User: What is the target, and where does the binder sit on it?

Advisor: It is a TlpA family protein disulfide reductase from Xanthobacter. The binder, a nanobody, lies against a helix and a neighbouring loop.

User: Here are the starting sequences, each numbered sequentially rather than by an antibody scheme.

Target: MRKRLPGQERPRAAPLGLALALLLATSPLTAAEEEQAPPGRLAIVEGRPTSPALSLDALDGGRVTLAPDDAPTIVHFFATWCVPCRTELPALAGFARRSGVRVLLVDVAEPADRVRRFFAEGTAGPAPGPVLMDQNRAAARAWGASLLPASFVVMSGRILLAREGEVDWADPETLAVITAAAVASARTQPRDFQGEQTR

Nanobody: EVQLVESGGGLVQPGGSLRLSCTTSTSISSFIRVGWYRQAPGKQRELVASILSDGSRDYADSMKGRFTISRDNARNTVFLEMNNLTTEDTAVYYCNAIRVVGPLLGEEYWGQGTQVTVSS

Structure prediction before any mutation:
Amino acid sequence: MRKRLPGQERPRAAPLGLALALLLATSPLTAAEEEQAPPGRLAIVEGRPTSPALSLDALDGGRVTLAPDDAPTIVHFFATWCVPCRTELPALAGFARRSGVRVLLVDVAEPADRVRRFFAEGTAGPAPGPVLMDQNRAAARAWGASLLPASFVVMSGRILLAREGEVDWADPETLAVITAAAVASARTQPRDFQGEQTR
Amino acid sequence: EVQLVESGGGLVQPGGSLRLSCTTSTSISSFIRVGWYRQAPGKQRELVASILSDGSRDYADSMKGRFTISRDNARNTVFLEMNNLTTEDTAVYYCNAIRVVGPLLGEEYWGQGTQVTVSS
């Protein structure tokens, strides 16, 4: 009989409990805590690469395709088993309502019935936008969303900002950074500087 | 009104260094993003470096390790330190600043540019 050791699950202890962690002994609490970094900031994606294609069946039926748009869109990868993903969703929904920024949720490798049940249970609140089903992980691989949650800000078919890990959607600077990236992006049409921006 | 004034450009030999300065007529802390762009003859204007209000910095890949952006809020100035210059770095360098005035609404400001020429 294989015995499951009681200490095999890594504790999700808070960083401030370091003195108490000494009493708990041997757990590498510092490493575990750093793997669940607090919500952070979107980072500029250098070179504004062309976004991968995104065309997926929506949870509520139909097919949604990401098309180039003059306004920023958040493409947000998540899974219902992902604790930080679940924690983040209410804040992202609040952000979408306040900002009017479009959000596409991409659920990674889950059956539709599980995802419907998750939202029907209501613990994460309403979805901040359409829920797209990446059941075979092809979209997550193409976008480089290897850790969840992952967020990408896309405008005019290009990735402007990204983060793997939770974003602090309640921080006013998050919208300010998205706004600044969108303004900076819009001036590149045509490829010369838009010297005609007053026209 | 907001004005951005670049200085520090000029003629330099390959392997040389220059420091560009951009001074703003209003508080530099009012800008979420300040950056440097360059445009060589016959080429597109390209990002060189930018610095956000939280102090985070971004560089174009070709400038990493050679160029450093910094800001001095007390002097309302952004600096670009350029080291190990080559003829490929010859361009007009422009200061840029963005102020956010609402959700998805920003004001963008440009300097007049300063010429950097790298030649033997």
């Amino acid at each position: 009989m294989r015995k499951r050791l009681p200490g095999q699950e890594r504790p999700r202890a808070a960083p401030l409990g370091l003195a108490l962690a000494l009493l708990l002994a041997t757990s590498p609490l510092t490493a575990a805590e750093e793997e669940q970094a607090p919500p952070g900031r979107l980072a500029i994606v250098e070179g504004r690469p062309t976004s991968p294609a995104l065309s997926l069946d929506a949870l509520d039926g139909g097919r949604v395709t990401l098309a180039p748009d003059d306004a920023p869109t958040i493409v947000h990868f998540f899974a219902t088993w992902c604790v930080p993903c679940r924690t983040e969703l209410p804040a992202l929904a609040g952000f979408a309502r306040r900002s009017g920024v479009r959000v596409l949720l991409v659920d990674v490798a889950e059956p539709a019935d599980r995802v419907r049940r998750f939202f029907a249970e209501g613990t994460a609140g309403p979805a901040p936008g359409p829920v797209l089903m990446d059941q075979n992980r092809a979209a997550a691989r193409a976008w480089g969303a290897s850790l969840l949650p992952a967020s990408f800000v896309v405008m005019s078919g290009r990735i402007l900002l990204a983060r793997e890990g939770e974003v602090d959607w309640a921080d006013p600077e998050t919208l300010a950074v998205i706004t600044a990236a969108a303004v900076a992006s819009a001036r590149t049409q045509p490829r010369d500087f838009q010297g005609e921006q007053t026209r | 009104e907001v004005q951005l004034v670049e200085s520090g450009g000029g003629l330099v030999q390959p392997g040389g260094s220059l420091r560009l300065s951009c001074t703003t007529s209003t508080s530099i802390s009012s800008f979420i993003r300040v950056g440097w762009y360059r445009q060589a003859p016959g080429k597109q204007r390209e990002l060189v470096a930018s610095i956000l209000s939280d102090g985070s910095r971004d560089y174009a890949d070709s400038m990493k390790g050679r160029f450093t952006i910094s800001r001095d809020n007390a002097r309302n100035t952004v600096f670009l330190e350029m080291n190990n210059l080559t003829t490929e770095d010859t361009a007009v360098y422009y200061c840029n600043a963005i102020r956010v005035v609402g959700p998805l609404l920003g004001e963008e400001y440009w300097g007049q540019g300063t010429q950097v020429t790298v030649s033997s």

How are variants judged?

Advisor: Each is compared with the current lead, initially this nanobody. All structures and effects on binding are computed predictions, not measurements.

User: In the binder's CDR2, Tyr59 only grazes the target's Glu46. What does Y59S do?

Advisor: It is predicted to be tolerated, with no real gain, so the lead stands. Serine also grazes Glu46, suggesting the ring adds little. The pose shifts, and binder Glu108 loses its salt bridge to target Arg187.

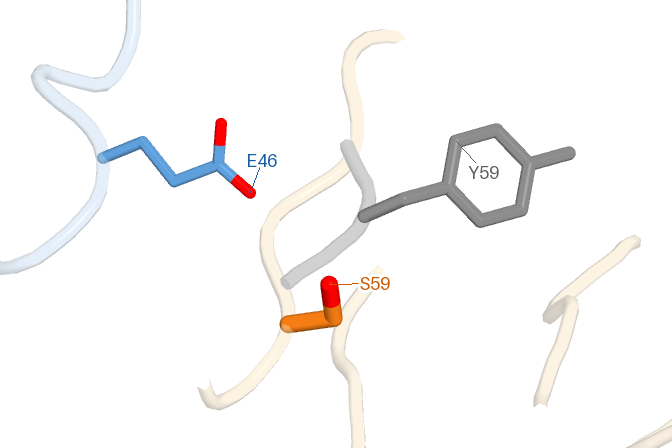
Y59S near target Glu46, with the old side chain gray, the new one orange and target residues blue. Dashes in these pictures mark polar contacts in a single prediction; some don't hold up in repeat predictions, and the text doesn't count them.

User: Arg33 in CDR1 rests against the target's Ala184. What about R33L?

Advisor: This variant outperforms the start by a wide margin in silico and becomes the current lead. Leu33 meets target Ala180 instead. Binder Ser56 gains a hydrogen bond to the target's Ile44 backbone, and binder Asp58 a salt bridge to Arg48. A compact hydrophobic side chain probably suits this alanine-rich helix face, letting CDR2 settle against the loop.

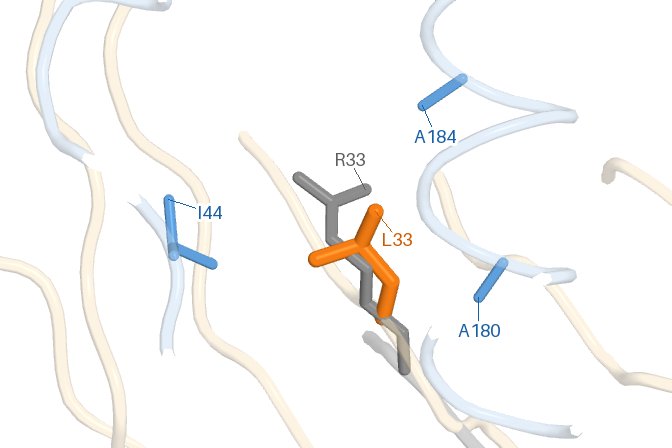
R33L with target Ile44, Ala180 and Ala184.

User: And L105N, where the CDR3 leucine brushes the target's Thr179?

Advisor: The prediction is essentially unchanged, and the swap is not kept. Asparagine makes equally light contact, so this position seems peripheral.

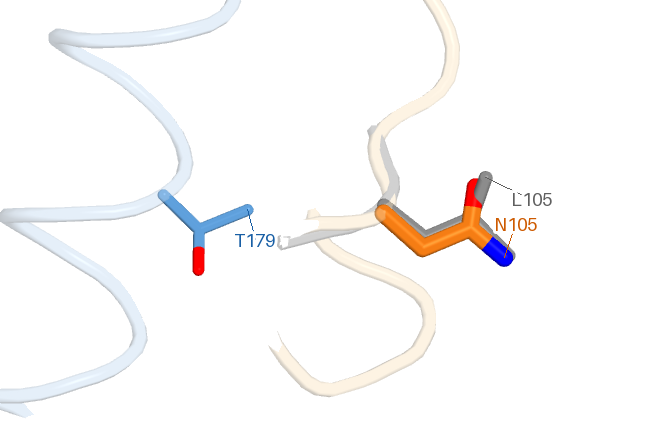
L105N beside target Thr179.

User: Leu52 in CDR2 touches the target's Ile44 and Val177. How does L52A fare?

Advisor: It is predicted to be severely damaging. No reliable binding arrangement emerges. Leucine spans the target's loop and helix, and alanine is presumably too short to connect them.

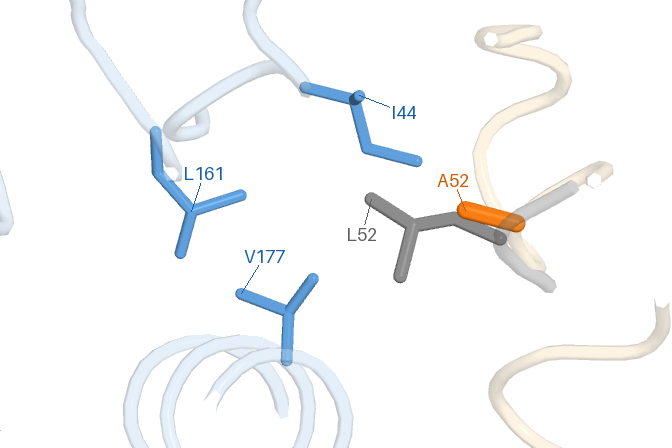
L52A with target Ile44, Leu161 and Val177.

User: What about V100S, P103S and L105A together in CDR3? Val100 contacts target Ala176, Thr179 and Ala180, Pro103 contacts Leu175, and Leu105 skims Thr179.

Advisor: The variant badly underperforms in silico, and its placement on the target becomes uncertain. Lost hydrophobic contact or a floppier loop could be responsible, but no single swap can be blamed.

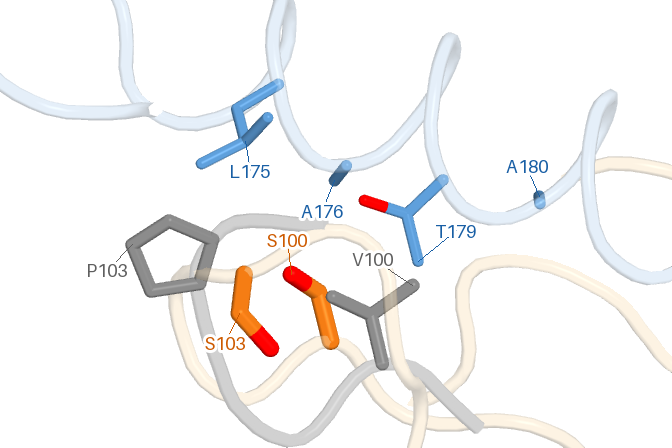
V100S and P103S with target Leu175, Ala176, Thr179 and Ala180.

User: Leu33 lies against the target's Ala180. What happens with L33F?

Advisor: A large predicted loss leaves leucine in place. Phenylalanine meets target Ala184, as arginine did. Binder Ile98 and Val100 lose Ala180, and binder Ser56 loses its backbone hydrogen bond. Being hydrophobic is apparently insufficient here, as the ring seems too bulky.

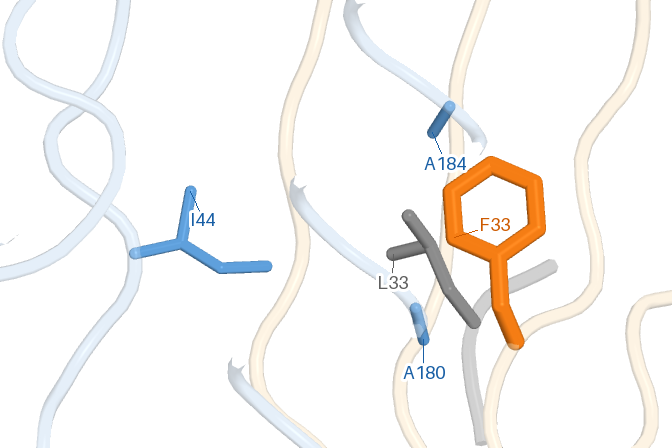
L33F with target Ile44, Ala180 and Ala184.

User: How about F31L, S50D and L105N? Phe31 in CDR1 has no lasting target contact, Ser50 in CDR2 grazes target Ile44, and Leu105 grazes Thr179.

Advisor: The combination is predicted to be advantageous, and all three swaps enter the current lead. Asp50 forms a salt bridge with target Arg48, while Leu31 and Asn105 remain as marginal as their predecessors. The new charge pair is the likeliest reason, though S50D is not tested alone.

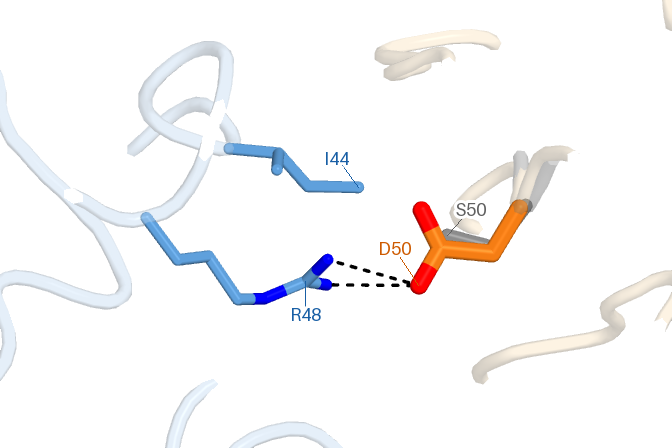
S50D with target Ile44 and Arg48.

User: Binder Asp58 touches target Ile44 and the similarly charged Glu46, hydrogen-bonds to the Gly47 backbone and pairs with Arg48. What does D58L do?

Advisor: In silico it underperforms the lead heavily. Leucine keeps the Ile44 and Glu46 contacts but makes neither polar bond. Those bonds probably outweigh any repulsion from Glu46.

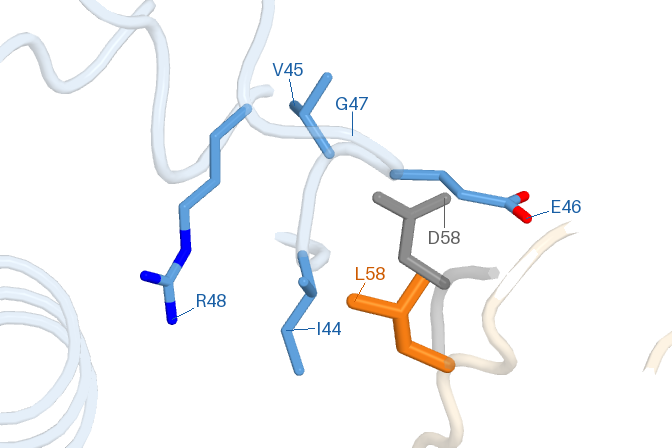
D58L along the target loop from Ile44 to Arg48.

User: What of L33R, D50S and N105S? The current residues touch target Ala180, pair with Arg48 and brush Thr179, respectively.

Advisor: Together they are predicted to be highly damaging. Arg33 returns to target Ala184, Ser50 has no stable contact, and Ser105 still brushes Thr179. Binder Ser56 also loses its hold on the loop. This fits the earlier results at positions 33 and 50, without separating their contributions.

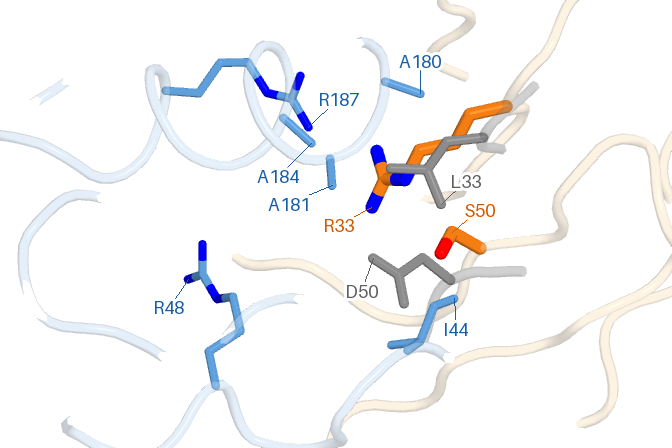
L33R and D50S with target Ile44, Arg48, Ala180, Ala181, Ala184 and Arg187.

User: Asp54 in CDR2 leans on the target's Arg41. How does D54E compare?

Advisor: It is predicted to be tolerated but no better, so aspartate stays. Glutamate touches the same arginine, and the longer acid seems to find nothing new. Binder Lys64 loses its salt bridge to target Glu46 at little apparent cost.

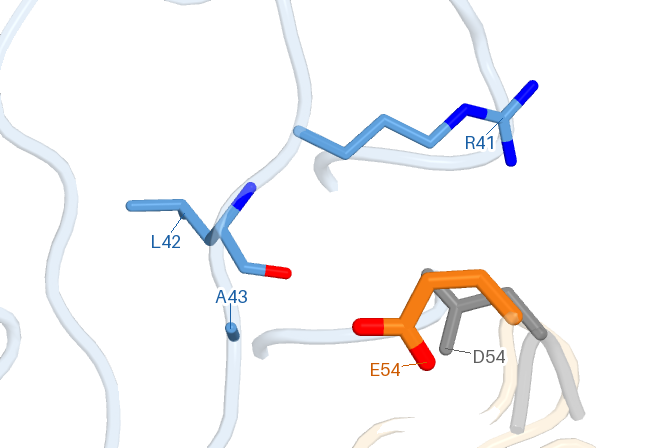
D54E with target Arg41, Leu42 and Ala43.

User: Leu104 in CDR3 contacts target Pro72 and Val101, with a backbone hydrogen bond to Thr179. And L104I?

Advisor: That swap underperforms in silico and is dropped. Isoleucine keeps all those interactions and also presses against Thr179, so the contacts do not explain the loss. Branching nearer the backbone may fit less well.

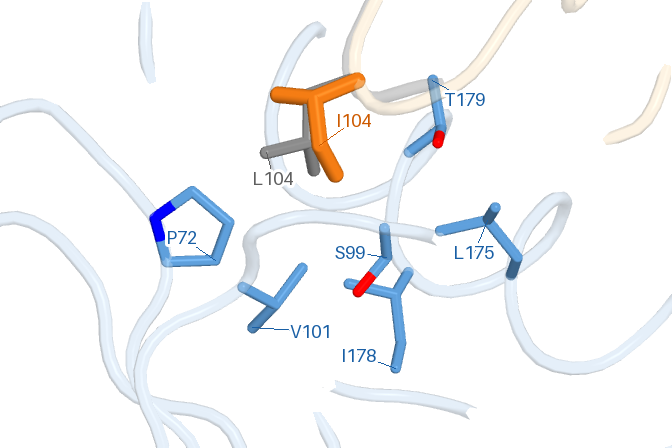
L104I with target Pro72, Ser99, Val101, Leu175, Ile178 and Thr179.

User: What about L33V, S53T and D58G? Leu33 meets target Ala180, Ser53 hydrogen-bonds to Glu173, and Asp58 engages Ile44, Glu46, Gly47 and Arg48.

Advisor: The set is predicted to be damaging, and the lead holds. Val33 and Thr53 preserve their predecessors' contacts, whereas Gly58 merely skims Ile44 and Glu46. Losing the aspartate's polar bonds is a plausible cause, although the other swaps may contribute.

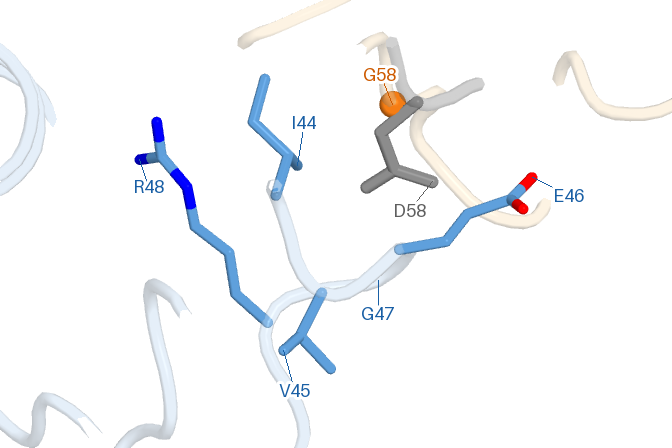
D58G beside target residues Ile44 to Arg48.

User: Ile32 in CDR1 covers the target's Ala176, Val177 and Ala180. What does I32D give?

Advisor: The variant falls far behind the lead in silico. Aspartate gives up those contacts and sits near target Glu173, probably replacing a good hydrophobic fit with charge repulsion.

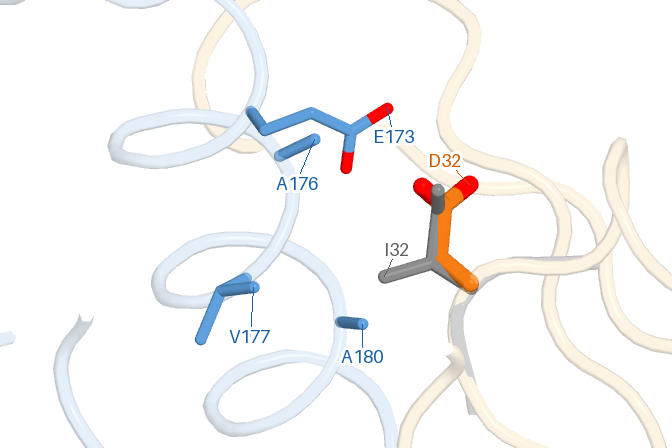
I32D with target Glu173, Ala176, Val177 and Ala180.

User: Back at Leu52, between target Ile44 and Val177, how does L52Q do?

Advisor: It underperforms in silico, so leucine remains. Glutamine keeps both contacts and adds a hydrogen bond to the target's Leu42 backbone, while binder Asp58 loses touch with Ile44. The new bond likely fails to repay the cost of placing an amide between hydrophobic residues.

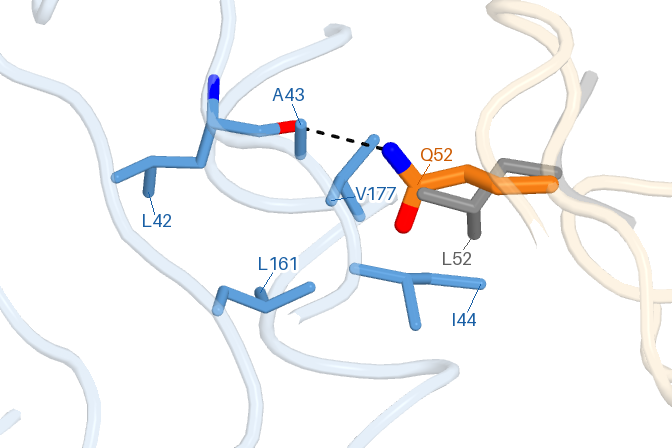
L52Q with target Leu42, Ala43, Ile44, Leu161 and Val177.

User: And D54Y, at the aspartate resting on target Arg41?

Advisor: This is predicted to be advantageous and becomes the current lead. Tyrosine keeps Arg41, reaches target Ala37, Pro38, Leu42, Glu173 and Val177, and hydrogen-bonds to the Leu42 backbone. The ring probably fills space between loop and helix that neither acid occupies.

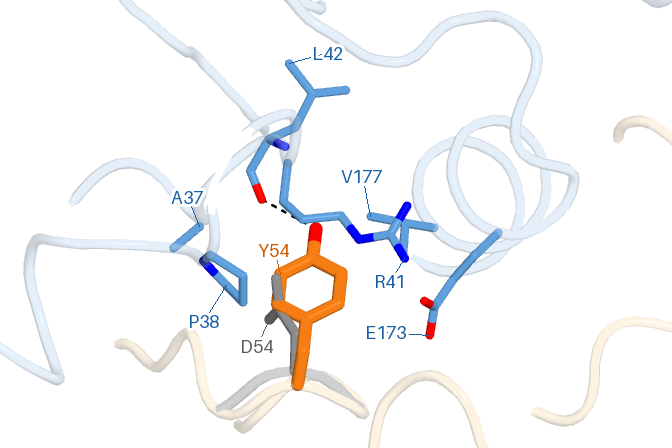
D54Y, with the old binder overlaid on the new pose, among target Ala37, Pro38, Arg41, Leu42, Glu173 and Val177.

User: Which design is best overall?

Advisor: That last variant, carrying F31L, R33L, S50D, D54Y and L105N. It far outperforms the start in silico, with a confidently predicted interface.

Its sequence is: EVQLVESGGGLVQPGGSLRLSCTTSTSISSLILVGWYRQAPGKQRELVADILSYGSRDYADSMKGRFTISRDNARNTVFLEMNNLTTEDTAVYYCNAIRVVGPLNGEEYWGQGTQVTVSS

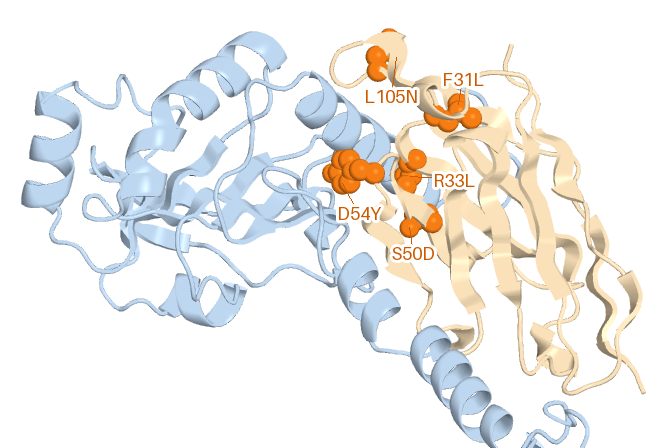
The final complex, with the target pale blue, the binder pale orange and side chains that differ from the start as orange spheres.

User: What does this target want from a binder?

Advisor: The predictions favor aliphatic side chains against its helix, with isoleucine at binder position 32 and leucine at 33 and 52. In CDR3 they favor Leu104 and, less conclusively, Val100 and Pro103. The target's loop suits aspartate at binder position 58 and probably 50, both pairing with Arg48, and tyrosine at 54 to link loop and helix. Binder positions 59 and 105 look permissive.

They disfavor an acid at 32, long or bulky residues at 33, a small or polar residue at 52, isoleucine at 104, and removing the carboxylate at 58.